The target is a helix-turn-helix conjugative transposon-like domain-containing protein from Paenibacillus, and the sequence used here may be just one domain of it. Its binding site is mostly helical, with hydrophobic side chains interspersed with acidic ones, and extends onto a loop and the C-terminal tail.

Target sequence: METQIPSPVMSEAEFAEWLKQARQHDKDALLRLIRYFEPDIQYMCRFMIMPKEDAEQSLRLELIDLLKHAEV

Starting minibinder, 80 residues: SLRVEVRPLPRDERGRPRIRVEVRDESGRVLASLDLSVRDEEAAGREIRRFLRENGIPVPQALFALLLVHAMVRATLAQQ

Backbone model:
């Protein structure tokens, strides 16, 4: 079932602050947000048809692009 | 709070992957829905971002939904 899985608790304000810092090229902030989504990445790897390490890398690269560029 | 659900649909008549994105309230009522056939991943992403923004989805949930869409599209494209 491809429904949304609850992410670890972080307030919207906390998330927005980390996101702002990541978009200003703060690598620690970017890493923090990647860790925030890591359980979601592990969940999503389960329905991708490829070796797990390749799926993880693919999703992490896409996540980084979204964190830096997505207008949401 | 609002929830976003993403699910695959049967391919369209041209064989392209299809997905459904739904916005629901906490009671499970569907407030908005988007079905789309995916020609390419980037175009699908732009359309979904617009849909989520128009429906006021909080940023963490919107990013989760976008990532899930990319995963599903890549999974279904790999099966061609």
């Amino acid at each position: 079932m491809e429904t949304q899985i609850p992410s670890p608790v972080m307030s919207e304000a906390e998330f927005a602050e980390w996101l702002k810092q990541a978009r200003q090229h703060d690598k620690d902030a970017l890493l923090r947000l990647i860790r925030y989504f890591e359980p979601d990445i592990q969940y999503m790897c389960r329905f991708m048809i490829m070796p797990k390490e390749d799926a993880e890398q693919s999703l992490r690269l896409e996540l980084i692009d979204l964190l830096k560029h997505a207008e949401v | 709070s609002l929830r976003v659900e993403v699910r695959p649909l049967p391919r369209d008549e041209r064989g392209r992957p299809r997905i459904r994105v739904e916005v629901r309230d906490e009671s499970g009522r569907v407030l908005a829905s988007l079905d789309l056939s995916v020609r390419d991943e980037e175009a699908a992403g732009r359309e979904i971002r617009r849909f989520l923004r128009e429906n006021g989805i909080p940023v963490p949930q919107a990013l989760f939904a976008l990532l899930l869409v990319h995963a599903m599209v890549r999974a279904t494209l790999a099966q061609q």

Nothing here is measured: all structures and outcomes come from a structure prediction model.

The binder meets the target mainly through its second helix. Early in that helix, Val59, Pro60 and Leu63 gather around target Phe15. Further along, binder Leu67 lies against target Met44, Leu59, Glu62, Leu63 and Leu66, and the far end of the helix reaches target Phe47, Met48 and Ile49. Both chains have leucines at 63, 66 and 67, so note which is meant. Each mutant is made from, and compared with, the best design so far, called the template.

The first mutant changes arginine 7 to tyrosine in the first strand and leucine 67 to tryptophan in the second helix. Predicted affinity falls sharply. Tyr7 only grazes target Tyr43. Trp67 gives up target Met44, reaches Phe37, Asp40 and Ile41, and hydrogen-bonds to the backbone of target Leu59. The binder shifts, which suggests that the indole does not fit the space leucine occupies.

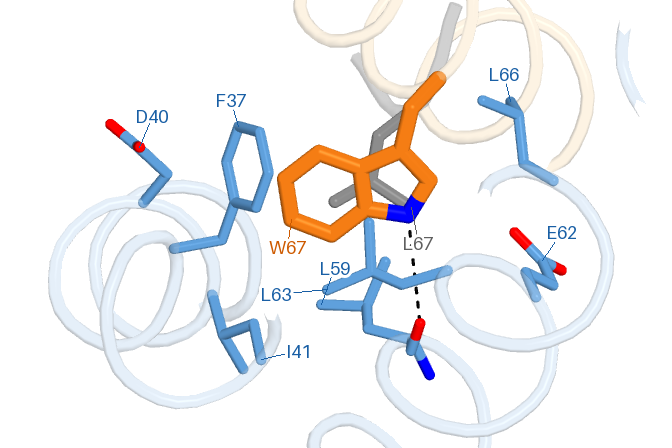
Leucine 67 to tryptophan, with the old side chain in gray, the new in orange, and target residues including Phe37, Ile41 and Leu59 in blue. Throughout, dashed lines are the polar contacts of just the one model drawn; some don't hold up in repeat predictions, and the text doesn't count them.

Changing leucine 36 to isoleucine, in the third strand, increases predicted affinity. Neither side chain has a lasting contact with the target, so the effect is probably indirect, perhaps because β-branched residues suit strands. Elsewhere, binder Arg74 and Ala78 gain contacts with target Met48 and Ile49 respectively, while some contacts with the target's tail disappear. This mutant becomes the template.

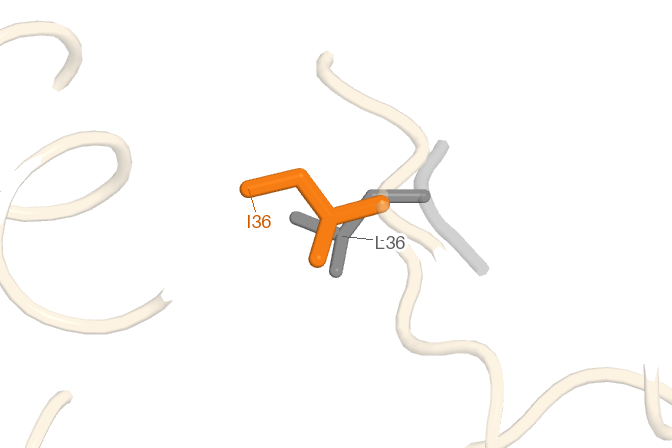
Leucine 36 to isoleucine, with no target residue near enough to draw.

With leucine 63 to histidine and leucine 67 to arginine, both in the second helix, predicted binding is greatly reduced. In the template, Leu63 covers target Phe15 and Phe37, and Leu67 sits among mostly nonpolar target side chains. Both replacements turn to target Asp40, histidine with a hydrogen bond and arginine with a salt bridge, and the binder docks differently. These polar bonds apparently cannot repay the lost hydrophobic burial.

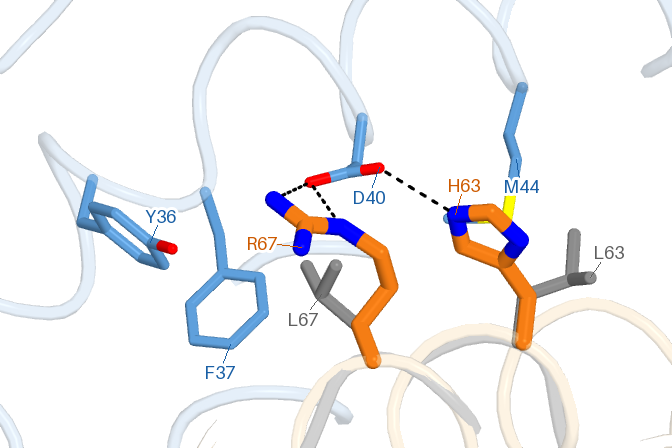
Leucine 63 to histidine and leucine 67 to arginine near target Tyr36, Phe37, Asp40 and Met44, with the old binder overlaid on the new pose.

Next come proline 60 to valine and alanine 75 to phenylalanine, toward opposite ends of the second helix. Predicted affinity decreases steeply. In the template, Pro60 rests on target Phe15 and Ala75 skims target Phe47, Met48 and Ile49. The mutant cannot be placed reliably, so there are no new contacts to interpret. Proline may help start the helix, or phenylalanine may crowd the target's loop.

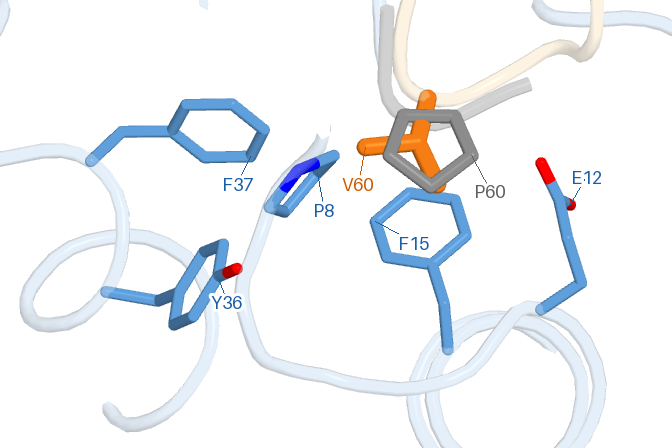
Proline 60 to valine, shown with target Glu12, Phe15 and Phe37.

Pairing valine 59 to methionine with leucine 66 to methionine, on the same helix, makes predicted affinity fall a long way. Met59 keeps valine's partners, target Phe15 and Val72, and adds Leu19 and Ala70, while Met66 still meets target Leu66. Further along, however, binder Ala71 loses target Met44 and Phe47, and binder Ala78 loses target Ile49. Longer side chains at one end may loosen the other.

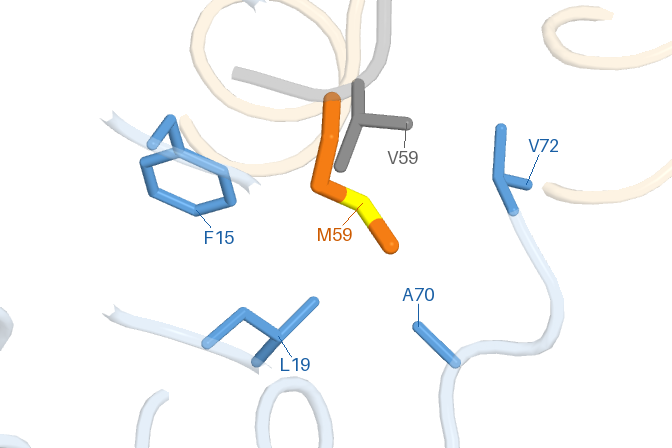
Valine 59 to methionine among target Phe15, Leu19, Ala70 and Val72.

Predicted binding is much reduced by proline 60 to isoleucine together with valine 73 to isoleucine, also in the second helix. Ile60 retains target Phe15 and adds Glu12, and position 73 makes no regular contact in either form. Binder Leu68 loses target Phe47, and binder Ala71 loses target Met44. Both mutants lacking Pro60 fare poorly, consistent with a structural role for proline, though neither isolates it.

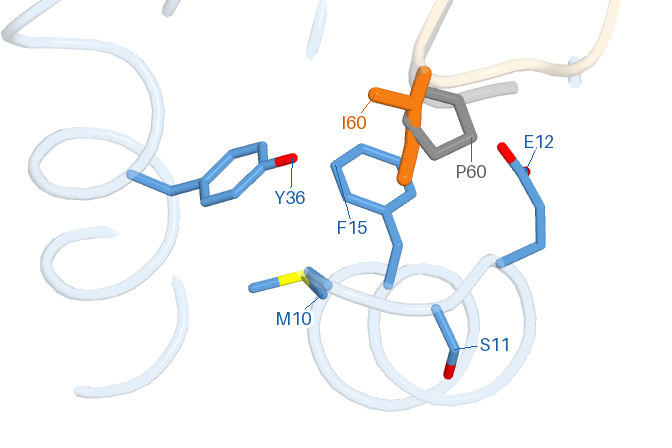
Proline 60 to isoleucine beside target Glu12, Phe15 and Tyr36.

Another mutant combines valine 4 to methionine, in the first strand, with leucine 66 to tyrosine. There is a large decrease in predicted affinity. In the template, Val4 hardly reaches target Gln4, whereas binder Leu66 lies directly against target Leu66. A bulky phenol may fit badly there, but the modelled complex is too uncertain to show which substitution is responsible.

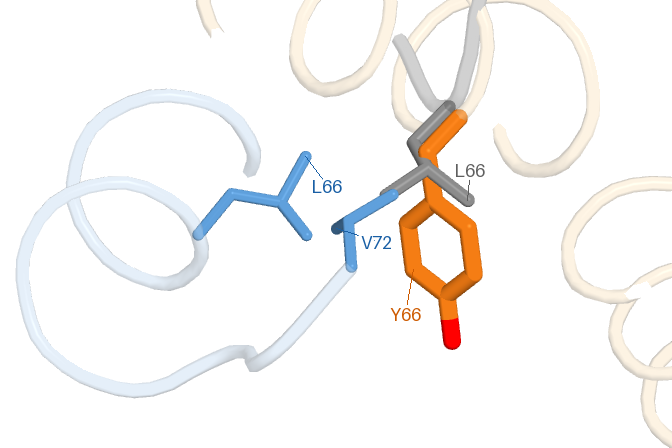
Leucine 66 to tyrosine, with target Leu66 and Val72.

When valine 59 to tryptophan accompanies phenylalanine 64 to tryptophan in the second helix, predicted affinity falls. Trp59 adds target Leu19 to valine's contacts. Trp64 keeps target Gln4, Asp40 and Met44, adds Ile5 and Pro6, and hydrogen-bonds to Asp40. Meanwhile binder Arg49 loses target Ala70, and binder Ala71 loses target Phe47. Local gains may come at the expense of the overall fit.

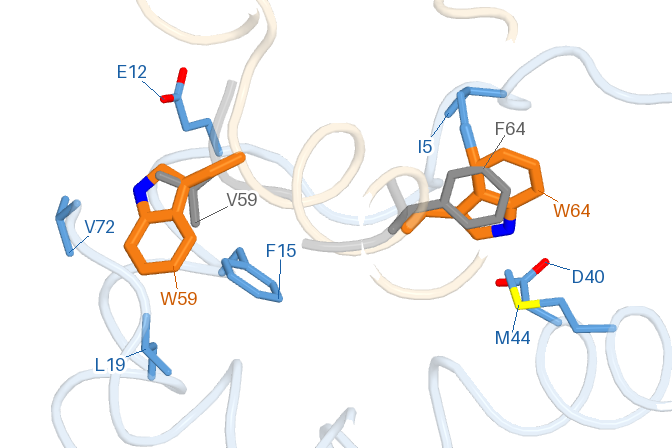
Valine 59 to tryptophan and phenylalanine 64 to tryptophan, with target Ile5, Phe15, Leu19, Asp40 and Met44.

At the same positions, valine 59 to aspartate and phenylalanine 64 to serine leave predicted binding essentially unchanged. Asp59 lets go of the target, and Ser64 moves to target Phe15 and Phe37 as the binder takes up a different pose. The contacts do not explain the tie, nor does it show that the original arrangement tolerates polar residues here. The template is retained.

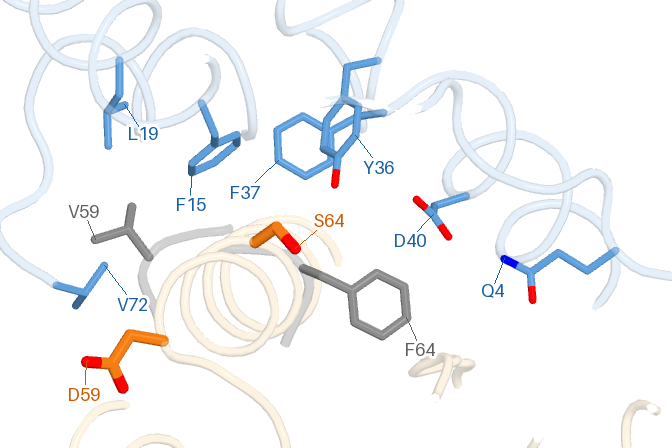
Valine 59 to aspartate and phenylalanine 64 to serine, with target Phe15, Phe37, Asp40 and Val72.

The single substitution of proline 58 to isoleucine, in the loop before the second helix, reduces predicted binding severely. Pro58 touches target Glu12, whereas the mutant has no dependable placement on the target. Proline restricts backbone rotation, so it plausibly holds this loop in a shape that presents the helix.

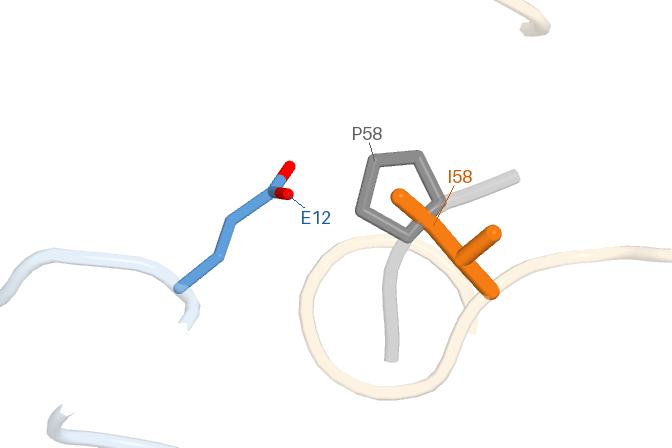
Proline 58 to isoleucine next to target Glu12.

For valine 59 to tyrosine with leucine 68 to glycine, predicted affinity decreases greatly. Tyr59 adds target Leu19, as the other large replacements do. In mid-helix, Leu68 covers target Met44 and Phe47, but glycine only brushes Met44. Glycine removes hydrophobic surface and tends to destabilize helices, so it is a likely contributor, although tyrosine may share the cost.

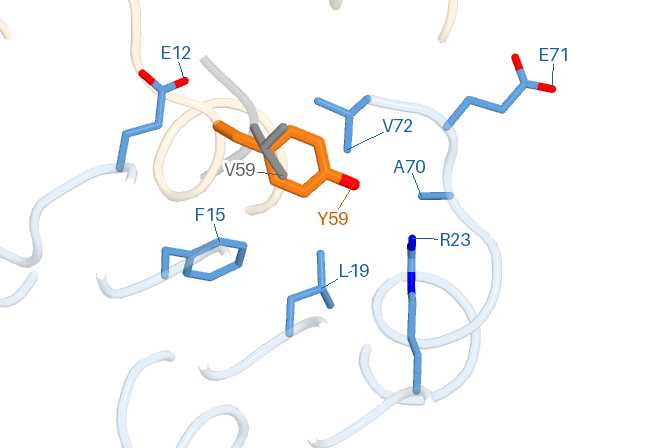
Valine 59 to tyrosine near target Phe15, Leu19 and Val72.

With arginine 16 to asparagine in a loop and leucine 63 to isoleucine in the second helix, predicted affinity rises. Position 16 has no persistent target contact before or after. Ile63 preserves the packing against target Phe15 and Phe37 and also reaches target Leu66. Moving the branch point may fill this hydrophobic patch better, though a contribution from Asn16 cannot be excluded. Both substitutions join Ile36 in the template.

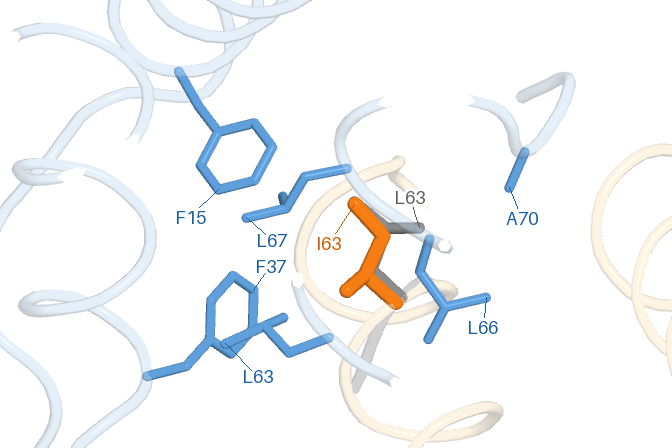
Leucine 63 to isoleucine among target Phe15, Phe37 and Leu66.

Combining arginine 53 to lysine, in the first helix, with leucine 67 to isoleucine brings a steep fall in predicted affinity. Template Arg53 makes only glancing contact with target Glu71, while Leu67 nestles against target Met44, Leu59, Glu62 and Leu63. No trustworthy complex emerges for the mutant. Position 67 may need leucine's particular shape, which would also fit the tryptophan and arginine results, but all three mutants carry a second substitution.

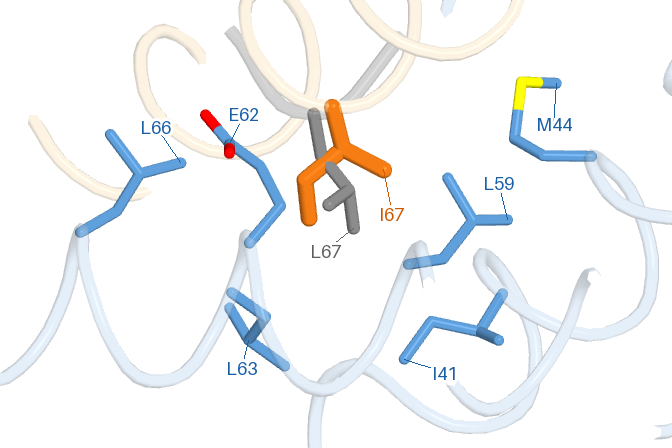
Leucine 67 to isoleucine, with target Met44, Leu59, Glu62 and Leu63.

On its own, isoleucine 63 to lysine strongly reduces predicted binding. Isoleucine lies against target Phe15, Phe37 and Leu66, and with lysine the binder's position becomes uncertain. The likely reason is the cost of burying a charge among side chains that cannot compensate for it.

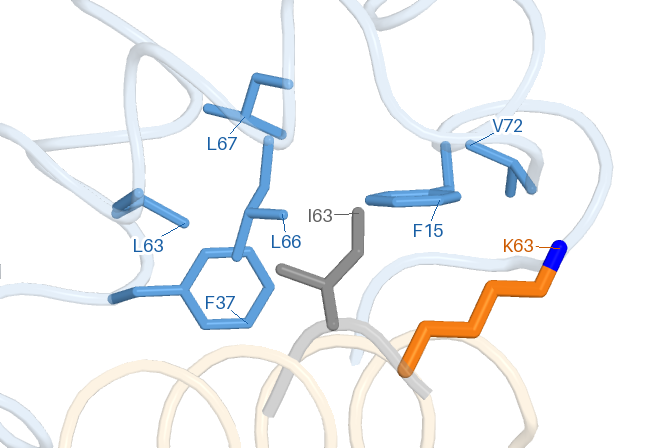
Isoleucine 63 to lysine, with target Phe15, Phe37 and Leu66.

Predicted affinity decreases with valine 59 to alanine plus phenylalanine 64 to leucine. Ala59 still touches target Phe15 and Val72, and Leu64 keeps target Asp40 and Met44 while adding Phe37. The contacts offer no clear explanation, though smaller side chains may simply bury less surface.

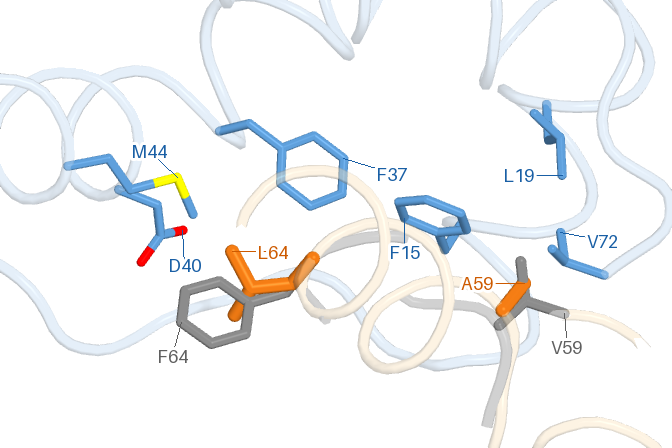
Valine 59 to alanine and phenylalanine 64 to leucine, with target Phe15, Phe37, Asp40, Met44 and Val72.

Changing isoleucine 63 to phenylalanine leaves predicted affinity about level. The ring keeps target Phe15, Phe37 and Leu66 and extends to target Leu19, Leu67 and Val72. This patch seems to have room for a larger hydrophobic residue without rewarding it, and Ile63 stays in the template.

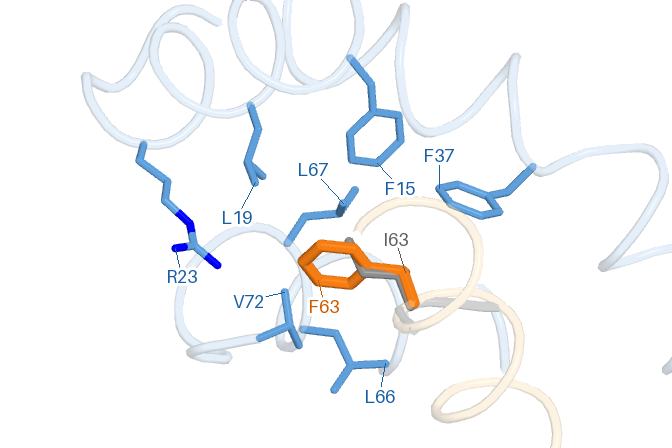
Isoleucine 63 to phenylalanine among target Phe15, Leu19, Phe37, Leu66, Leu67 and Val72.

With glutamate 42 to arginine in the first helix and glutamine 61 to arginine in the second, predicted binding is improved. Glu42 has no stable partner on the target, but Arg42 forms a salt bridge with target Asp65. Position 61 makes no lasting contact either way. Binder Arg53 also gains a salt bridge to target Glu71, although binder Glu41 now approaches the like-charged target Glu62. Added positive charge probably suits this acidic surface, but the two substitutions are not tested separately. Both are kept.

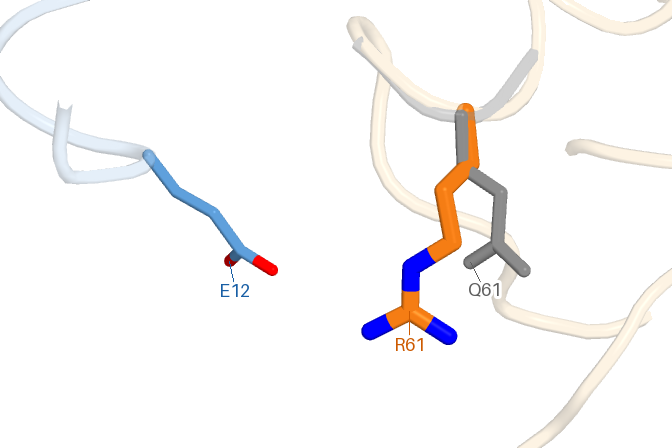
Glutamine 61 to arginine, with target Glu12.

The best design overall thus carries arginine 16 to asparagine, leucine 36 to isoleucine, glutamate 42 to arginine, glutamine 61 to arginine and leucine 63 to isoleucine. Its predicted binding is greatly improved over the start, and its interface is modelled with confidence.

Final sequence: SLRVEVRPLPRDERGNPRIRVEVRDESGRVLASLDISVRDERAAGREIRRFLRENGIPVPRAIFALLLVHAMVRATLAQQ

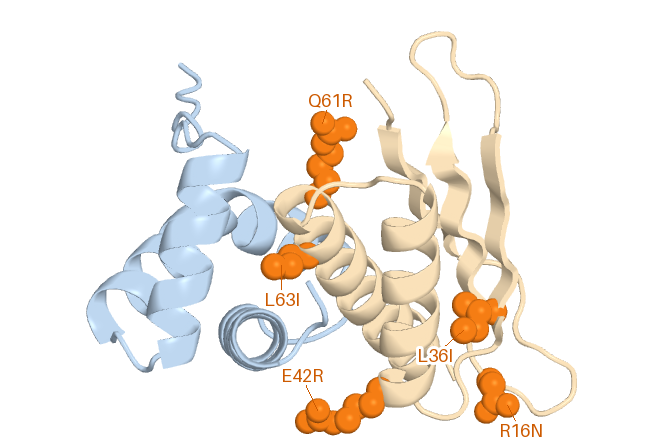
The whole final complex, with the target in pale blue, the binder in pale orange and the side chains that differ from the start as orange spheres.

For this target, the predictions favor a helix with a closely fitted hydrophobic face. Binder position 63 needs a nonpolar side chain against target Phe15 and Phe37, with isoleucine and phenylalanine doing about equally well. Leucines are favored at binder positions 66, 67 and 68, which together cover target Met44, Phe47, Leu59, Leu63 and Leu66. No tested replacement improves on binder Val59 or Phe64, although the evidence for these residues and the leucines comes from paired substitutions. Prolines at 58 and 60 are favored at the entrance to the helix, and the best design keeps small alanines at 71, 75 and 78 where it meets the target's loop.

Around that face, the predictions favor isoleucine at binder position 36 and positive charge toward the target's acidic residues, as with binder Arg42 and Arg53 opposite target Asp65 and Glu71. They argue against charge at binder positions 63 or 67, glycine in mid-helix, loss of the prolines, and extra bulk that gains local contacts while giving up others along the helix.